Engineer: A phenylalanine sits among the charged side chains of a helix in our target, the TRUD domain of probable tRNA pseudouridine synthase D from Thermococcus sibiricus.

The target sequence is: GFPNYFGSQRFGERRVINHEVGKLLLKGDFEGAALKFLGEYTGDMTGDEARKDFLKTGDVEKALEEFPNFLRYERAMLYKYRETRSWKKAFAVLPRPIVRIFIHSYQSYLFNKALSRRIEEGLSLNEALSGDIVCQVKKGLPIRNKTFKVTERSLKFVNERVKRGEAMVTGPVFGFASRLADGPMGKIEREILDEEGIDLNGFKMKQLPILAEAGGRRELLIK

The starting 84-residue minibinder is: MRKKVFELLKEDPSKAFDYLLDSAIKQAGGKATAKKVFDVAWDAKMEANSGPGADKLTKEERMEKIIEALKDYFKKTGAELNDD

The two are predicted to dock like this:
Amino acid sequence: GFPNYFGSQRFGERRVINHEVGKLLLKGDFEGAALKFLGEYTGDMTGDEARKDFLKTGDVEKALEEFPNFLRYERAMLYKYRETRSWKKAFAVLPRPIVRIFIHSYQSYLFNKALSRRIEEGLSLNEALSGDIVCQVKKGLPIRNKTFKVTERSLKFVNERVKRGEAMVTGPVFGFASRLADGPMGKIEREILDEEGIDLNGFKMKQLPILAEAGGRRELLIK
Amino acid sequence: MRKKVFELLKEDPSKAFDYLLDSAIKQAGGKATAKKVFDVAWDAKMEANSGPGADKLTKEERMEKIIEALKDYFKKTGAELNDD
């Protein structure tokens, strides 16, 4: 098996910004999130001059003149901001699947960070430790919402299931309802939350509830 | 057994599960192995998380389902799980 990282498409293929927008939204920094989404540019894409100008001036009227018509989401946000003077309301006009990408991207980023740290600490991905959260595997398919927190008492029984392909060790997809591990993995998970300056309740997104994410667990290995 | 399980459940569901597991293994006698007792408890826990309305169950209700599954298993093996 191989480490089950989220792939680069989760973060944006050309403009690698989705997780940064997501973090800013999670923290309630809607203006910062909008500036990142509207203003970040690569230098080789149509519309980059409009983004560059907007980042310099914040001039919404000029941005609406300069942003190409095919940048429909950016334009919709600019129109809504002009109407309401609220970047929060501007994000709310985006289609739900699109706006959710930002928070999902940040969750994916944090999962990848947790996975990398487990590897860096020399902790097994295919053998459970006390405190780990494992998920059930049926017919080779992990069932991410059927989980079990491993203790010293259950460790041997759980690892027999892991060896048989009936359970898999998981990492965190942080959200307002996600369970944190204990032991070495739990330490990693809590350190990441502290370093990022976030907590699980932040994923309720009180200021913009359409972005609320419950979270869960994700298996650390793929076949 | 039952009182202690639910007291521990207030503190930590994993401690409650471990206590229930140890108690059931101790009571199993020669009719069941520790592995079989664990497998019954594991399956019941997973089923409690997946049945109709599972996301509305309290942690106490989920623990009740695990205890019920263990009692049923003991009956099938000709034993009785005492949950007093």

Analyst: That residue is the target's F157. Binder helices 2 and 3 lie against its helix and a neighbouring strand carrying F148. All structures and outcomes here are computed, and only experiments could confirm them.

Engineer: Binder S50, on helix 3, grazes target K146. Quick sanity check on S50Y: gain, loss, or wash?

Analyst: A predicted wash. The tyrosine rests against target N145 and K146 and hydrogen-bonds to T147, yet these contacts bring no net benefit. The starting design remains the reference, the best so far, on which each new design is built.

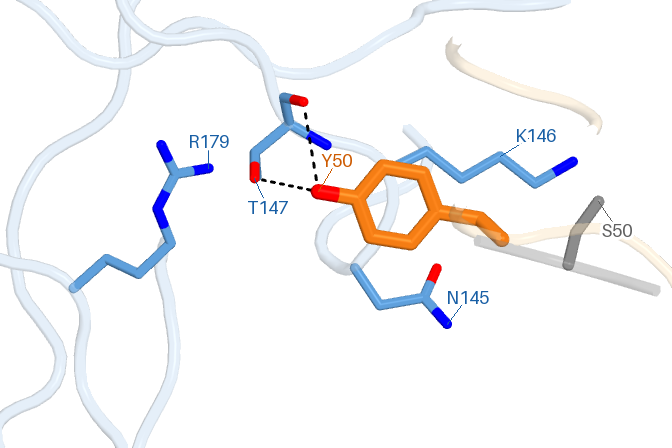
S50Y beside target N145, K146 and T147, with the old side chain gray, the new one orange and target residues blue. Only one of the repeated predictions is pictured each time, with dashes for its possible hydrogen bonds; the text goes by what most predictions agree on, which may be fewer bonds.

Engineer: Binder D18 hydrogen-bonds to target T151, N49 brushes T147, and W42 covers V134, Q136, F148, R161 and A167. Do D18L, W42Y and N49S improve binding?

Analyst: No, a large predicted regression. The binder has no reliable placement. Leucine cannot keep the aspartate's hydrogen bond, which may contribute, but the three edits cannot be separated.

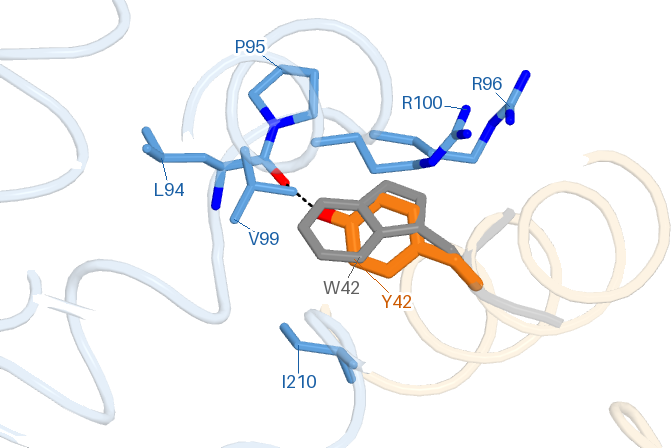
W42Y near target L94, R96 and R100, with the old binder overlaid on the new pose.

Engineer: Back to S50 and its faint contact with target K146. Is complex formation favoured or disfavoured by S50N?

Analyst: Strongly disfavoured in the prediction, with no dependable pose. The contacts don't explain why asparagine fares badly where the larger tyrosine is tolerated.

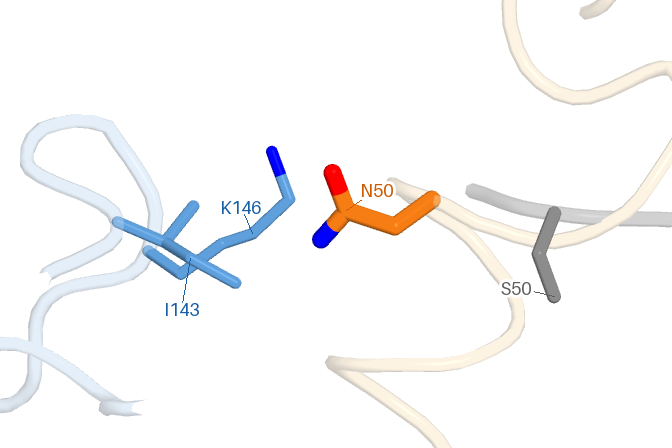
S50N near target I143 and K146, with the old binder overlaid on the new pose.

Engineer: Binder A34 touches target F157, W42 spans the patch around F148 and R161, and D72, on helix 4, has no lasting contact. Is binding enhanced by A34P, W42F and D72K?

Analyst: Yes, predicted binding is greatly enhanced, and this becomes the reference. P34 still meets F157, while F42 keeps target Q136, F148 and R161 but gives up V134 and A167. Binder L21 now reaches F157, and F38 adds V158 and R161. The smaller ring may let the helices settle closer, though no edit is isolated.

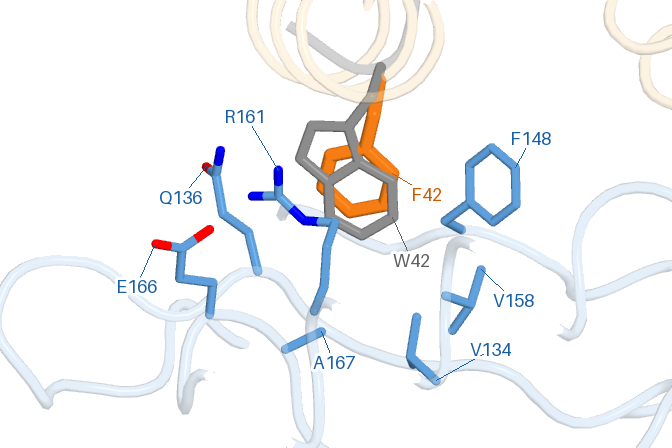
W42F among target V134, Q136, F148 and R161.

Engineer: Binder I25 now lies against target F157, K35 against the similarly charged R164, and S50 against K146. Are I25Y, K35E and S50E a gain, loss, or wash?

Analyst: A heavy predicted loss, leaving the binding geometry uncertain. Both glutamates look complementary to their positive neighbours, but that is not enough in this combination. Tyrosine might crowd F157.

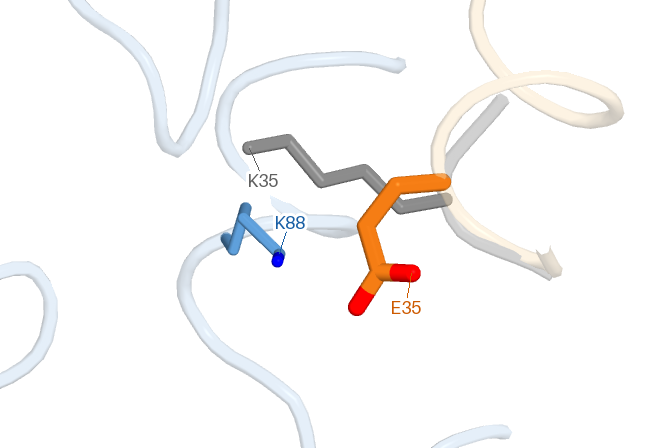
K35E near target K88, with the old binder overlaid on the new pose.

Engineer: Binder K35 adjoins target R164, F42 touches Q136, F148 and R161, and Y73 has no steady partner. Do K35L, F42W and Y73F represent an improvement?

Analyst: No, a computed regression. L35 meets target F157 and E160, and W42 regains V134 and A167, but binder D43 loses its salt bridge to R161, and M46 and S50 lose contacts too. Tryptophan may hold helix 3 away from the target, although the other edits could contribute.

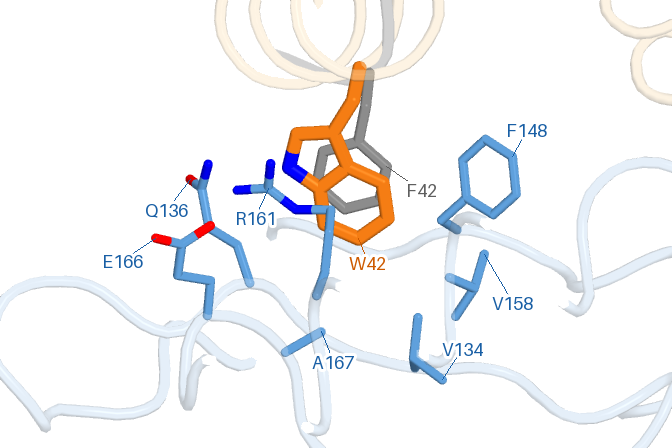
F42W among target V134, F148, R161 and A167.

Engineer: Take K35E, D43K and M46Q. K35 neighbours target R164, D43 bonds to Q136 and R161, and M46 lies across Q136 and K146 through F148. Is the complex favoured or disfavoured?

Analyst: Sharply disfavoured, as modelled, and no trustworthy pose emerges. Plausibly, lysine repels R161, while glutamine replaces methionine's nonpolar packing poorly.

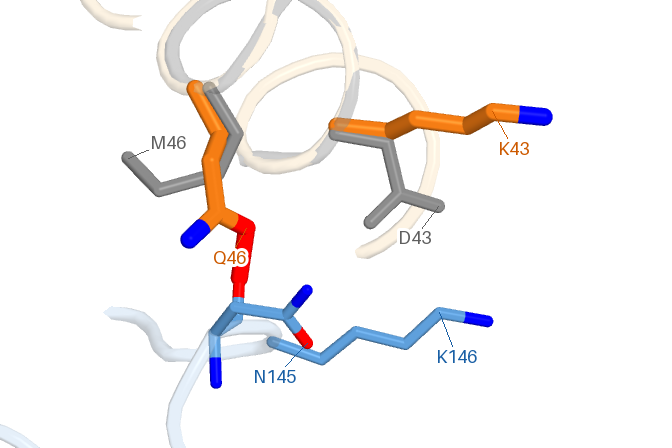
M46Q and D43K near target N145 and K146, with the old binder overlaid on the new pose.

Engineer: Binder F38 nestles among target F148, S154, F157, V158 and R161, and F42 shares F148 and R161. Do F38E and F42W enhance binding?

Analyst: No, expected binding is greatly diminished, and the placement is unreliable. Burying a carboxylate between aromatic rings is probably costly, though the tryptophan may share the blame.

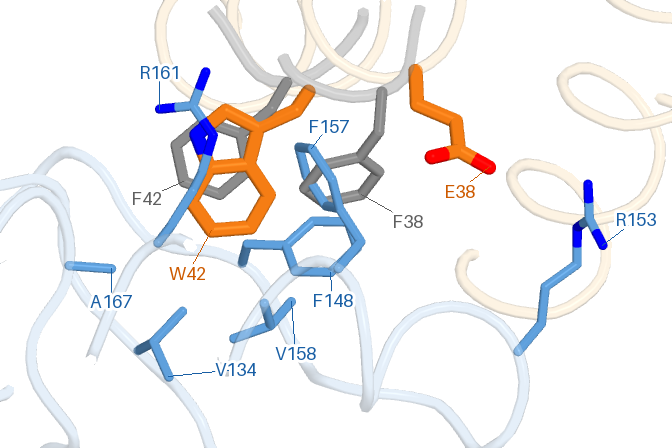
F38E and F42W with target F148, F157, V158 and R161.

Engineer: Binder S14, on helix 2, skims target K149 and T151, while P34 rests on F157. Quick check on S14Y with P34Y: gain, loss, or wash?

Analyst: A large computed loss, without a settled pose. One or both sites may lack room for an aromatic ring.

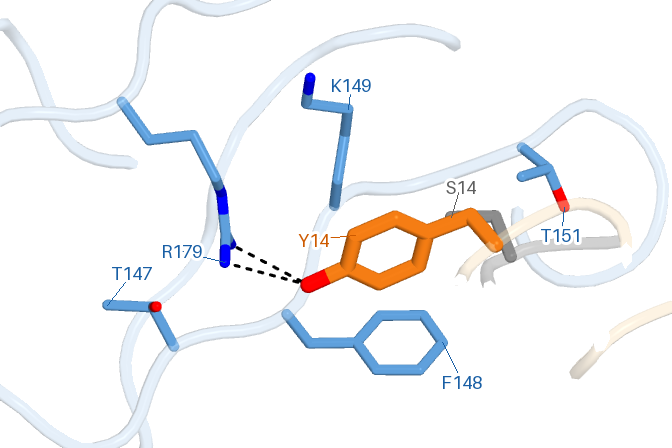
S14Y beside target K149, T151 and R179.

Engineer: Binder D18 hydrogen-bonds to target T151, K35 touches R164, and F38 lies between F148 and F157. Is the design with D18H, K35W and F38M an improvement?

Analyst: No, a major predicted regression. Its new contacts are too uncertain to read. Losing the aspartate or the central ring could each matter, as could the bulk at 35.

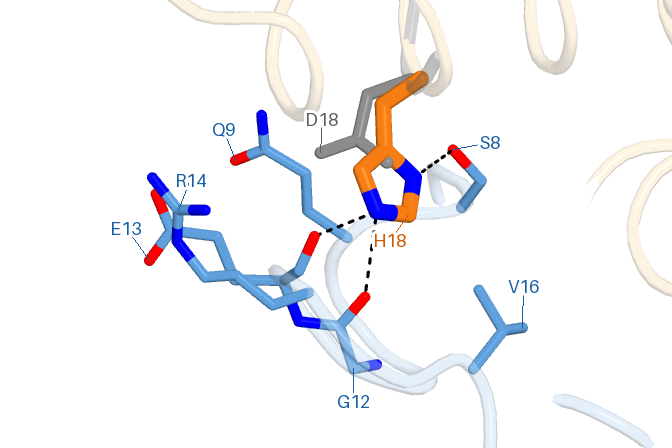
D18H near target Q9, E13 and R14, with the old binder overlaid on the new pose.

Engineer: Binder L21, on helix 2, touches target F157. Does L21W favour or disfavour the complex?

Analyst: The prediction slightly favours it, making this the reference. Tryptophan keeps F157 and extends to target R153 and S154, while binder S50 gains a hydrogen bond to the N145 backbone. The broader coverage may account for the small gain.

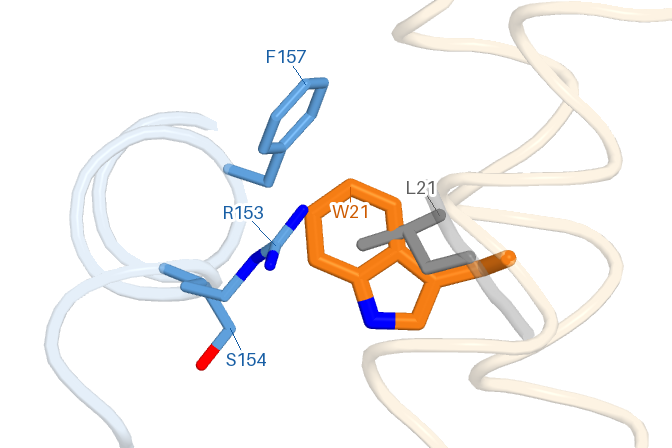
L21W beside target R153, S154 and F157.

Engineer: W21 covers that patch, K35 abuts target R164, and binder D39 forms salt bridges with R161 and R164. Is binding enhanced by W21E, K35N and D39W?

Analyst: No, modelled binding falls steeply, with no convincing arrangement. Likely costs are putting a charge against F157 and removing the acid that pairs with the arginines.

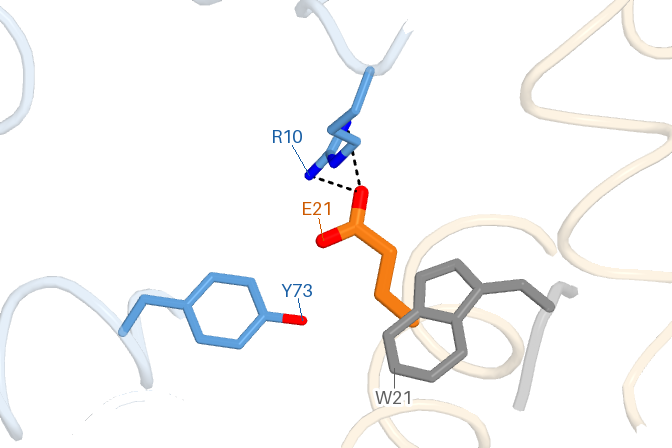
W21E near target R10 and Y73, with the old binder overlaid on the new pose.

Engineer: Binder S14 only just reaches target T151, and K35 still sits by R164. S14D with K35Q: gain, loss, or wash?

Analyst: A predicted gain, and both edits enter the reference. D14 forms a salt bridge with target R179. Q35 touches F157 and E160 and hydrogen-bonds to the F157 backbone, although binder D18 loses some packing on T151. The new charge pair and relief of repulsion from R164 could both help.

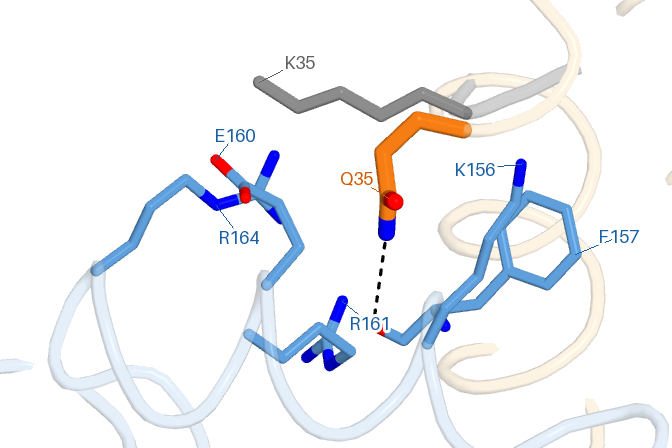
K35Q beside target F157, E160 and R164.

Engineer: Binder D18 retains its hydrogen bond to target T151, E47 pairs with K146, and S50 touches that same lysine. Do D18F, E47I and S50W improve binding?

Analyst: No, a severe computed regression, with the binder's position in doubt. Nonpolar side chains cannot supply that hydrogen bond or salt bridge, which may loosen both helices.

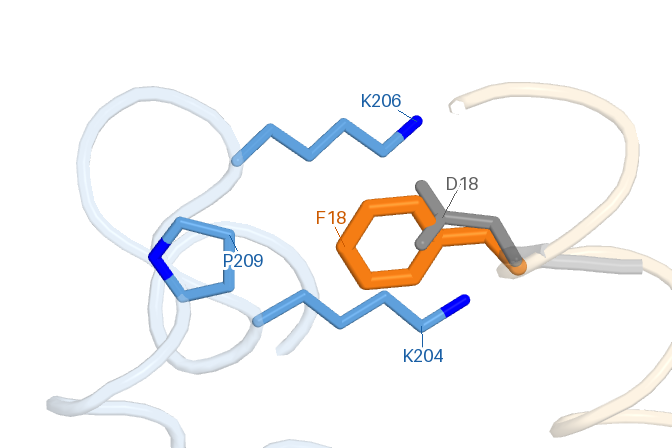
D18F near target K204, K206 and P209, with the old binder overlaid on the new pose.

Engineer: Binder D14 pairs with target R179, Q35 holds F157 and E160, and D43 engages Q136 and R161. Is complex formation favoured or disfavoured by D14S, Q35E and D43K?

Analyst: Strongly disfavoured, by prediction. S14 loses the salt bridge, E35 touches F157 without the backbone bond, and K43 finds no steady partner. Binder I25 and P34 also leave F157, and a new bridge from E47 to target K138 does not compensate. Glutamate lacks glutamine's hydrogen-bond donor and lysine probably repels R161, so several losses may add up.

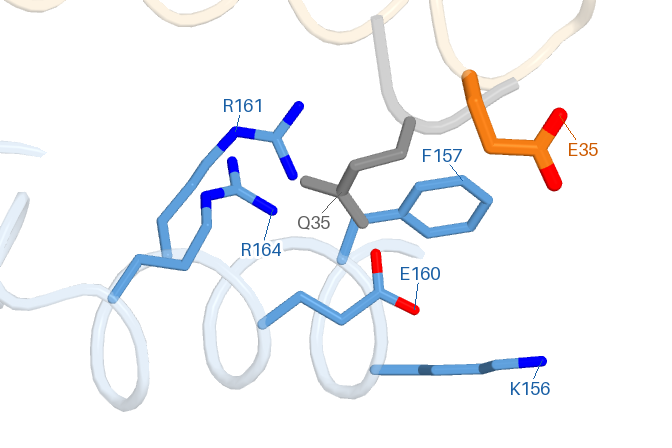
Q35E beside target F157, E160 and R161.

Engineer: Binder P34 sits against target F157. Is binding enhanced by P34A?

Analyst: No, predicted binding is essentially unaltered, so the reference keeps proline. Alanine touches F157 too. This suggests the earlier large gain owes more to W42F than to A34P, though D72K is not excluded.

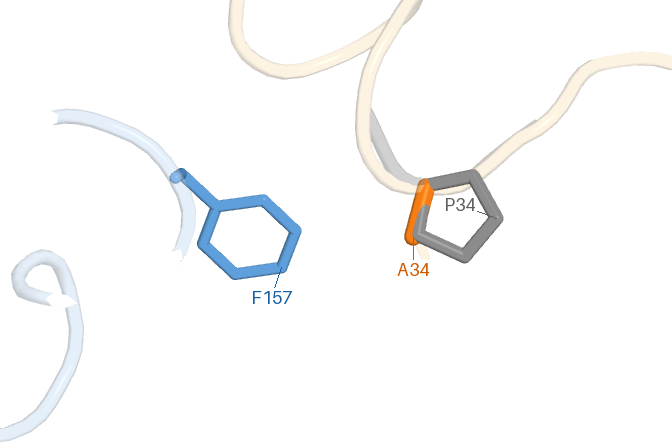
P34A beside target F157.

Engineer: Binder A41, on helix 3, has no regular contact with the target. Quick check on A41I: gain, loss, or wash?

Analyst: A modelled loss. Isoleucine makes no steady contact either, but binder D14 loses target R179, D18 its hydrogen bond to T151, and I25 its contact with F157. All three sit on helix 2, so the added bulk may shift that helix from within.

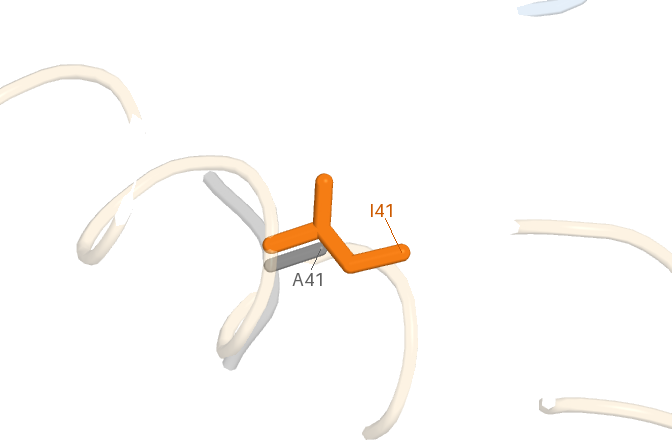
A41I, with no target residue near enough to draw.

Engineer: Binder W21 covers target R153, S154 and F157, while S23 and the loop residue T33 have no stable contacts. Do W21L, S23A and T33S represent an improvement?

Analyst: Yes, a slight predicted improvement, giving a new reference. L21 keeps only F157, and binder D18 packs against T151 and R153 again. Since L21W alone is slightly favourable earlier, leucine is not necessarily the cause. Alanine might stabilise helix 2, or the intervening edits may change what fits.

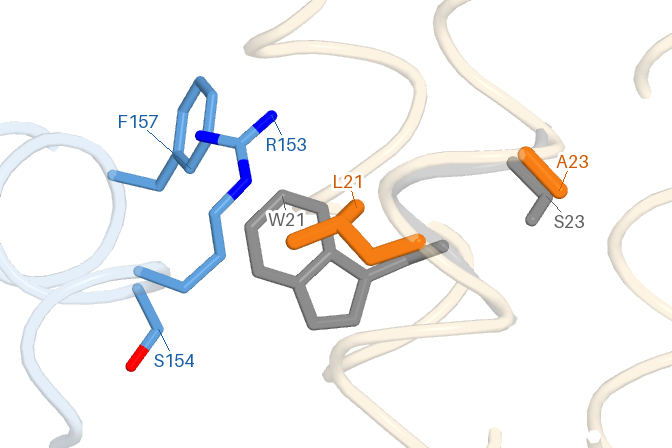
W21L and S23A with target R153, S154 and F157.

Engineer: Which design is best overall?

Analyst: That one, predicted to bind far better than the start. It carries S14D, S23A, T33S, A34P, K35Q, W42F and D72K.

Its sequence is: MRKKVFELLKEDPDKAFDYLLDAAIKQAGGKASPQKVFDVAFDAKMEANSGPGADKLTKEERMEKIIEALKKYFKKTGAELNDD

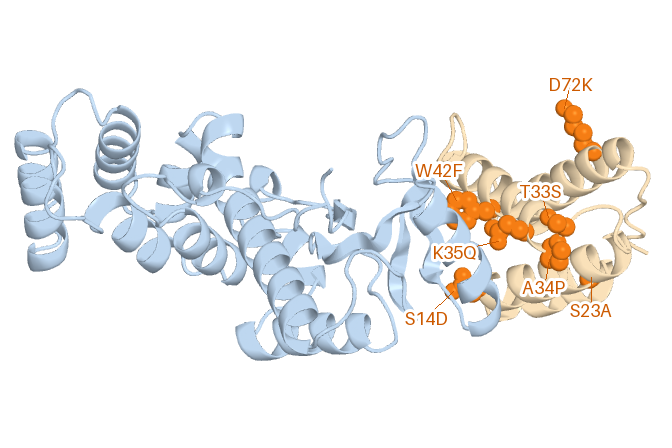
The whole final complex, with the target pale blue, the binder pale orange and side chains that differ from the start as orange spheres.

Engineer: What does this target want from a binder?

Analyst: The predictions favour a nonpolar centre over target F148 and F157. Binder F38 touches both, with F17, F42 and M46 on the F148 side and L21, I25 and P34 on the F157 side. Phenylalanine appears preferable to tryptophan at 42, position 21 accepts leucine or tryptophan, and 34 accepts proline or alanine.

Around that centre, they favour binder acids facing the target's positive residues: D14 to R179, D22 to R153, D39 to R161 and R164, D43 to R161, and E47 to K146. Binder D18 and a neutral Q35 supply hydrogen bonds.

They disfavour charges in the nonpolar centre, removal or reversal of the surrounding acids, asparagine at 50, and extra bulk at 41. Only the last two warnings rest on isolated edits, so the others are inferences from combinations.